A lone arginine sits on a helix beside several acidic and hydrophobic side chains in the bacterial preprotein translocase subunit TatB, the target of this nanobody. Every structure and effect described here is computed, and no binding has been measured.

Target sequence: MVTIDARGLSCPIPVLKTKQAVKNKEKDLEIISDNNASMENILKYLRAEGYNFAVTEVEDDYIIKAKG

Starting nanobody: QVQLVESGGGLVQTGDSLRLSCAASGRTSSIAQLGWFRQAPGKERELVAAIYRRGGSTYYADFAKGRFTISRDNAKNMLYLRMSSLKPEDTAVYYCAAAREIYDWDDIEKYAYWGQGTQVTVSS

Folding the sequences together gives this model.
């Protein structure tokens, strides 16, 4: 499982890091986001790539767990 | 630990508007995603619209776009579905549902809590 801490990163960096992990054939991903917009953009990408996901809210953060 | 109760269904005519309500009680702070589903006789239950409890994202099935509006009032623990320009094919039992995490919008098996349903019947 690969963990991507995308907190504090501005658009489009969180999605780009997610794309790189997907291109590297990582099947188990964890992405940590600190805002709705980045979280939603990551989910849009993961959906397009056929990943299943679940997002847990922890205080003001989103923990995205995805499996390809 | 979450109960959902729908209301507002009934018999209406083609072209009418109707607002469905869903009251949530219990551990409502654990809800991350809410949705309206419907099931017509002989058909599978299908997603109508969904919304995150936090943030502004919504989703609508193609048949609902432009006619239905999902909304929520977190202070009152209410979820709403305003339906306009109703057609006989909208006749179904409508269900309120909730998930504890954010999943794909139409992943019906991930919605952990369900109401009992409210009947909407649209006559010509």
């Amino acid at each position: 499982m690969v963990t991507i801490d995308a907190r504090g990163l501005s658009c489009p960096i969180p999605v780009l890091k997610t794309k790189q992990a997907v291109k590297n054939k990582e099947k188990d991903l964890e992405i940590i986001s600190d805002n709705n917009a980045s979280m939603e953009n990551i989910l849009k990408y993961l959906r397009a790539e056929g990943y299943n996901f679940a997002v847990t809210e922890v205080e003001d953060d989103y923990i995205i767990k995805a499996k390809g | 630990q979450v109960q959902l109760v729908e209301s507002g269904g009934g018999l209406v005519q083609t072209g009418d508007s109707l607002r469905l309500s869903c009251a949530a009680s219990g551990r409502t702070s654990s809800i991350a995603q809410l949705g309206w589903f419907r099931q017509a006789p002989g058909k599978e239950r299908e997603l109508v619209a969904a919304i995150y409890r936090r943030g502004g994202s919504t989703y609508y099935a193609d048949f609902a776009k432009g006619r239905f509006t999902i909304s929520r009032d977190n202070a009152k623990n209410m979820l709403y579905l305003r339906m306009s320009s109703l057609k006989p094919e909208d006749t179904a039992v409508y269900y309120c549902a909730a998930a504890r995490e954010i999943y794909d919008w139409d992943d019906i098996e991930k919605y952990a809590y369900w109401g009992q349903g409210t009947q909407v019947t649209v006559s010509s």

Residues are numbered sequentially along each chain, not by an antibody scheme. Each trial makes a mutation in the nanobody and compares it with the parent sequence, the best design so far. At the outset, the model cannot place the nanobody reliably on the target.

What is the predicted effect on binding of I102Y, which replaces a CDR3 isoleucine with no established contacts?

Prediction: Unfavourable. Binding suffers, and the mutation is dropped. The tyrosine variant also lacks a dependable pose, so contacts cannot explain the loss.

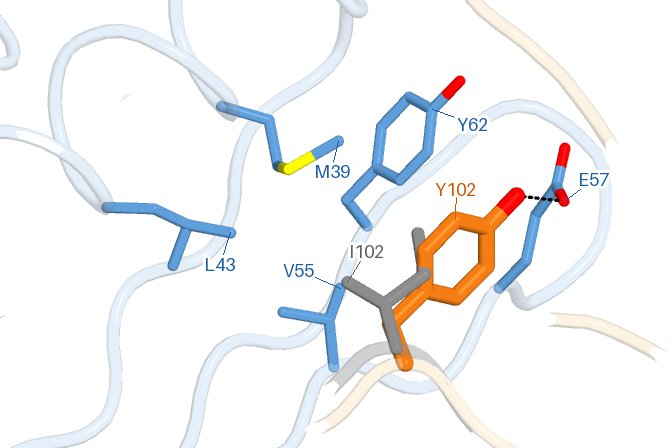
I102Y near target Met39, Val55 and Tyr62, with the old side chain gray, the new one orange and target residues blue. The close-ups each come from a single predicted structure, whose polar contacts are dashed; the description keeps to bonds found in a majority of the models.

How does R53N, which removes a positive charge from CDR2 of the still unplaced nanobody, compare with the parent in predicted affinity?

Prediction: It matches the parent closely and is not kept. Its placement remains uncertain.

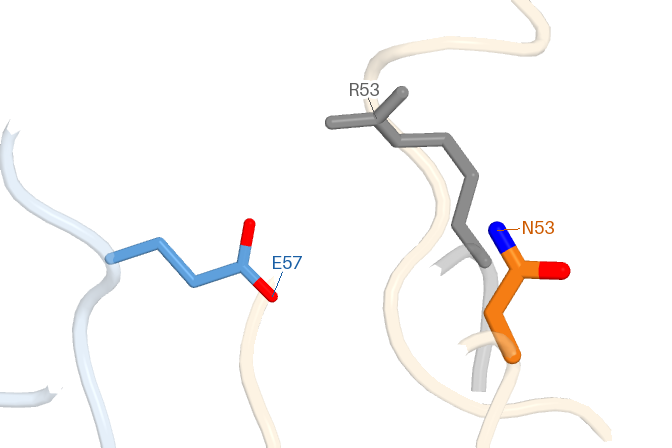
R53N with target Glu57.

Would you expect D104Y, an aromatic ring in place of a CDR3 aspartate with no known partner, to loosen the modelled hold?

Prediction: Yes, it loosens, and Asp104 stays. No trustworthy complex emerges to suggest why.

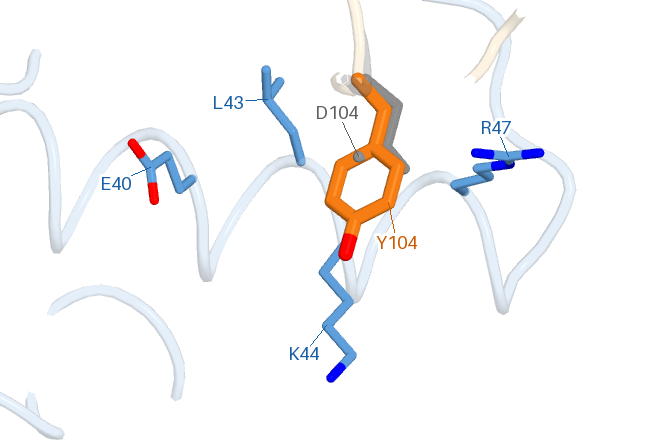
D104Y with target Glu40, Leu43, Lys44 and Arg47, the old binder laid onto the new pose.

E101D shortens an acidic CDR3 side chain whose contacts are likewise unknown. Does predicted binding drop?

Prediction: No, it holds about steady. The pose is still unresolved, and the parent is retained.

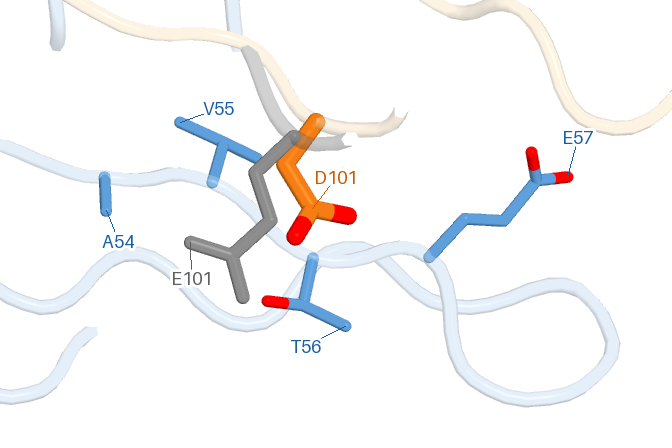
E101D beside target Ala54 through Glu57.

How would you characterise the computed effect of Y103W, which enlarges a CDR3 ring that has no settled position on the target?

Prediction: Unfavourable. Binding weakens and Tyr103 remains. Without a credible pose, the cause is unclear.

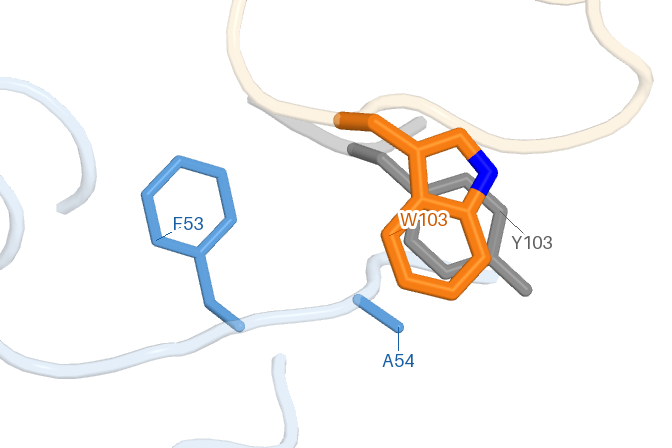
Y103W with target Phe53 and Ala54.

D104E lengthens the unplaced CDR3 aspartate by one methylene. How does its predicted affinity compare with the parent's?

Prediction: It outperforms the parent and replaces it. The nanobody now docks convincingly, with Glu104 lying against target Arg47 and Phe53 and forming a salt bridge to Arg47. The extra length probably brings the carboxylate within reach of the arginine, a pairing that tyrosine could not offer.

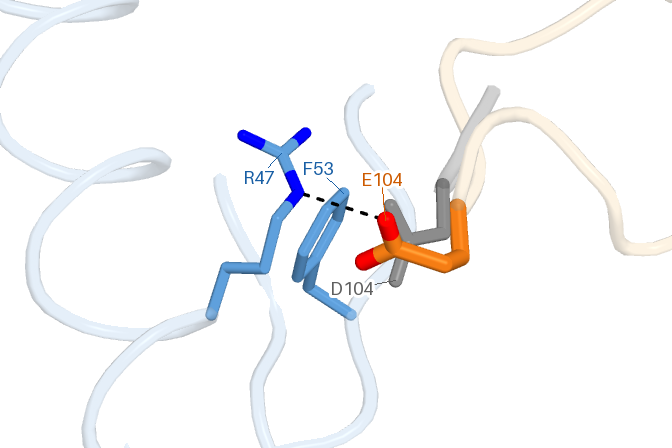
D104E with target Arg47 and Phe53.

Would E104W, which puts tryptophan in place of that glutamate contacting Arg47 and Phe53, loosen the predicted hold?

Prediction: No, the hold is about unchanged, and Glu104 stays. Trp104 gives up the salt bridge but spreads across target Leu43, Lys44, Arg47 and Phe53. The nanobody's Arg53 also loses its salt bridge to target Glu57. Broader packing may offset the lost charge pairs, although the earlier tyrosine shows that not every ring will do.

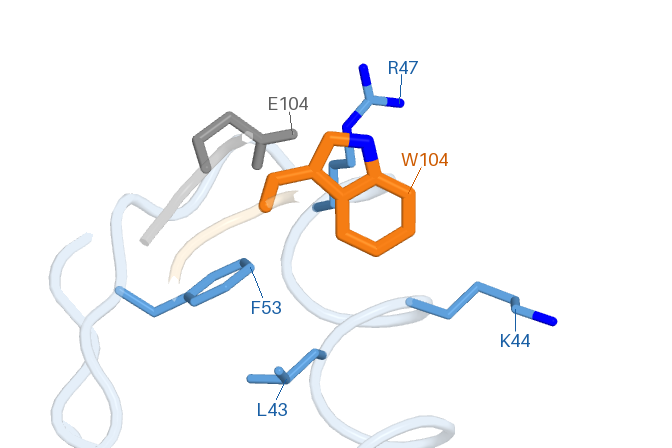
E104W with target Leu43, Lys44, Arg47 and Phe53.

In the docked parent, Ile102 rests on target Met39 and Val55 and makes a backbone-to-backbone hydrogen bond with Val55. Does predicted binding drop with I102Y in this setting?

Prediction: Yes, it drops steeply, and the mutation is rejected. The model can no longer position the nanobody with confidence. Tyrosine has now lost in both backgrounds, perhaps because its ring is too bulky to let the loop lie against the target strand.

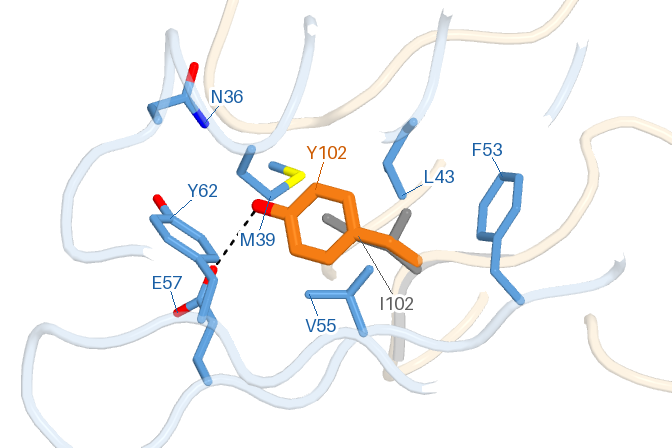
I102Y amid target Met39, Leu43, Phe53, Val55 and Tyr62.

What is the computed effect of Y103E, which exchanges the ring lying on target Ala54 for a carboxylate?

Prediction: Strongly unfavourable. Binding suffers badly, the pose becomes unreliable, and Tyr103 is kept. A charged group is probably poor cover for alanine's methyl. Since tryptophan also lost earlier, the fit may be particular to tyrosine.

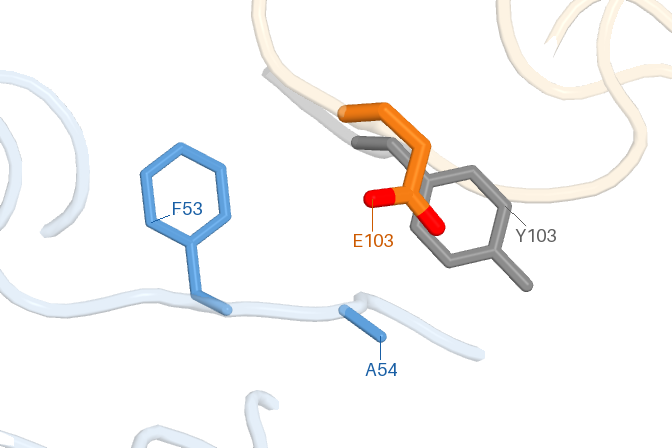
Y103E with target Phe53 and Ala54.

S57T adds a methyl to the CDR2 serine that hydrogen-bonds to target Glu40. How does it compare in predicted affinity?

Prediction: It surpasses the parent and is carried forward. Thr57 keeps the hydrogen bond and also nestles against Glu40. Elsewhere, the nanobody's Arg54 gains a hydrogen bond to the backbone of target Glu59 and contact with Tyr62, while its Glu101 settles onto target Val55. The methyl may improve the local fit and steady neighbouring contacts.

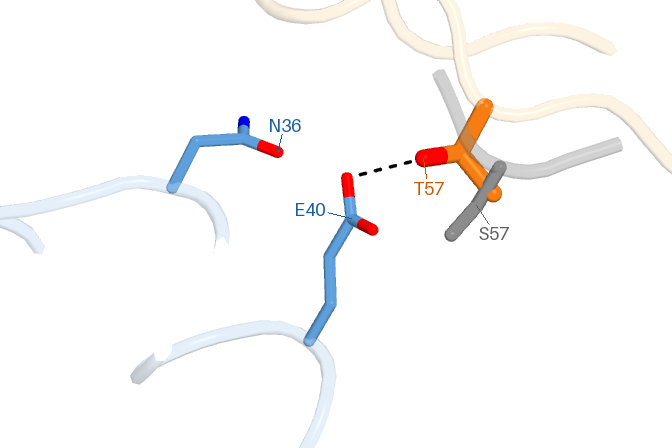
S57T with target Asn36 and Glu40.

Would you expect D107E, which lengthens a CDR3 aspartate with no lasting target contact, to loosen the modelled hold?

Prediction: Yes, it loosens, so Asp107 stays. Glu107 finds no stable partner either, and the nanobody's Glu101 slips off target Val55. The effect may be indirect, through the shape of the loop.

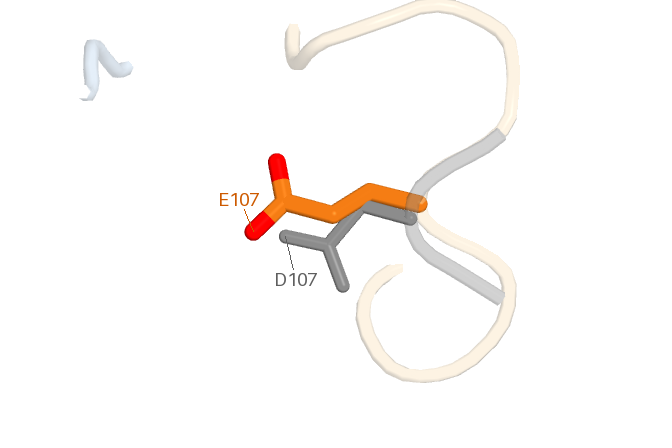
D107E, with no target residue close enough to be drawn.

W105Q swaps a CDR3 tryptophan that only grazes target Arg47 for glutamine. Does predicted binding drop?

Prediction: Yes, sharply, and the mutation is discarded. No dependable pose survives. So light a contact does not explain the loss, and the tryptophan may instead support the fold of CDR3.

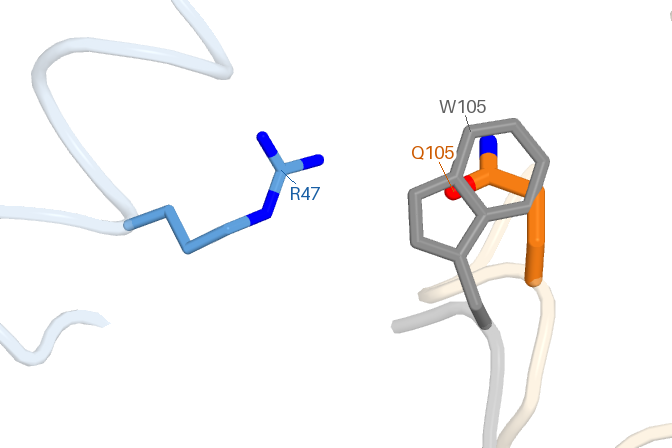
W105Q with target Arg47.

How would you characterise the predicted effect of Y52R, which replaces a CDR2 tyrosine resting on target Met39 and Glu40?

Prediction: Strongly favourable. Binding improves greatly, and this becomes the parent sequence. Arg52 lies along Glu40 and forms a salt bridge with it. The new charge pair apparently outweighs the lost contact with Met39, the like charge of nearby target Arg47, and the loss of packing between the nanobody's Glu101 and target Val55.

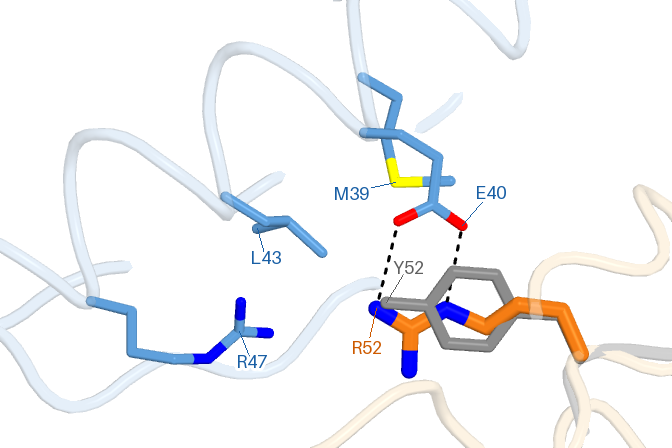
Y52R with target Met39, Glu40, Leu43 and Arg47.

The nanobody's Thr57 both touches and hydrogen-bonds to target Glu40. How does T57I compare with the parent in predicted affinity?

Prediction: It falls far short and is set aside. Ile57 still touches Glu40 but has no hydroxyl to bond with it. The branched shape alone seems insufficient beside a carboxylate.

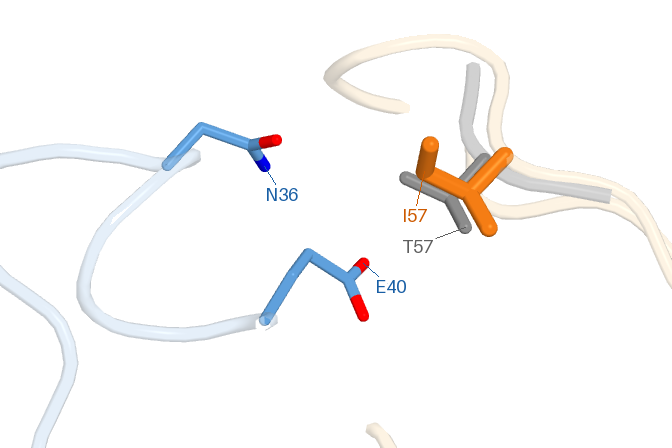
T57I with target Asn36 and Glu40.

Would T57H, which puts a polar ring in place of the same Glu40-bonded threonine, loosen the modelled hold?

Prediction: Yes, it loosens greatly, and Thr57 remains. His57 contacts Glu40 but hydrogen-bonds to target Asn36 instead. The nanobody's Arg53 regains its salt bridge with target Glu57, yet this does not compensate. All the residues tried here fit a preference for a small hydroxyl side chain bonded to Glu40.

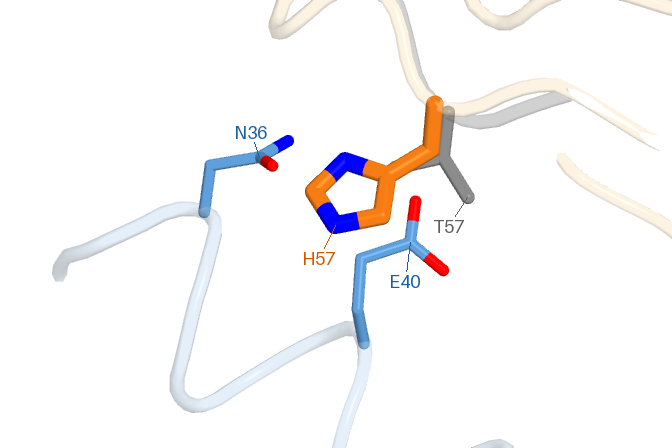
T57H with target Asn36 and Glu40.

E101P places proline at the CDR3 position that now hydrogen-bonds to target Thr56. Does predicted binding drop?

Prediction: Yes, by a large margin, and Glu101 is kept. Pro101 loses the hydrogen bond and merely brushes target Ala54 and Val55, although the nanobody's Arg53 again pairs with target Glu57. Proline may also distort the backbone next to Ile102. The milder change to aspartate made little difference earlier, but in an undocked parent.

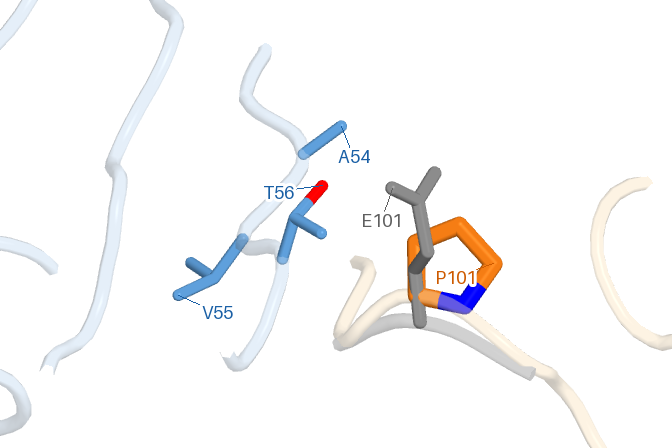
E101P with target Ala54, Val55 and Thr56.

The best design overall is Y52R/S57T/D104E, which has a confidently modelled interface and is predicted to bind far better than the start.

Final sequence: QVQLVESGGGLVQTGDSLRLSCAASGRTSSIAQLGWFRQAPGKERELVAAIRRRGGTTYYADFAKGRFTISRDNAKNMLYLRMSSLKPEDTAVYYCAAAREIYEWDDIEKYAYWGQGTQVTVSS

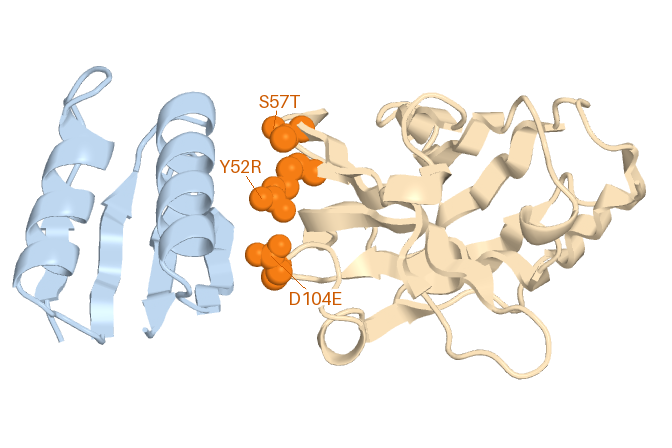
The whole final complex, with the target pale blue, the nanobody pale orange and the side chains that differ from the start as orange spheres.

The predictions favour a binder that engages both the target's helix and the strand beside it. On the helix, target Glu40 suits a positive charge from Arg52 and a small hydroxyl side chain at nanobody position 57, preferably threonine. Target Arg47 and Phe53 suit glutamate at position 104, where tryptophan does about as well but aspartate and tyrosine fare poorly.

Along the strand, the favoured nanobody residues are Glu101 hydrogen-bonding to target Thr56, Tyr103 covering target Ala54, and Ile102 pairing with the backbone of target Val55 while packing against Met39, Val55 and Tyr62. The nanobody's Arg54, never varied, adds a salt bridge to target Glu57 and a hydrogen bond to the backbone of Glu59.

The predictions argue against isoleucine or histidine at nanobody position 57, proline at 101, tyrosine at 102, and glutamate or tryptophan at 103. They also favour leaving Trp105 and Asp107 in place, even though these make little or no contact with the target.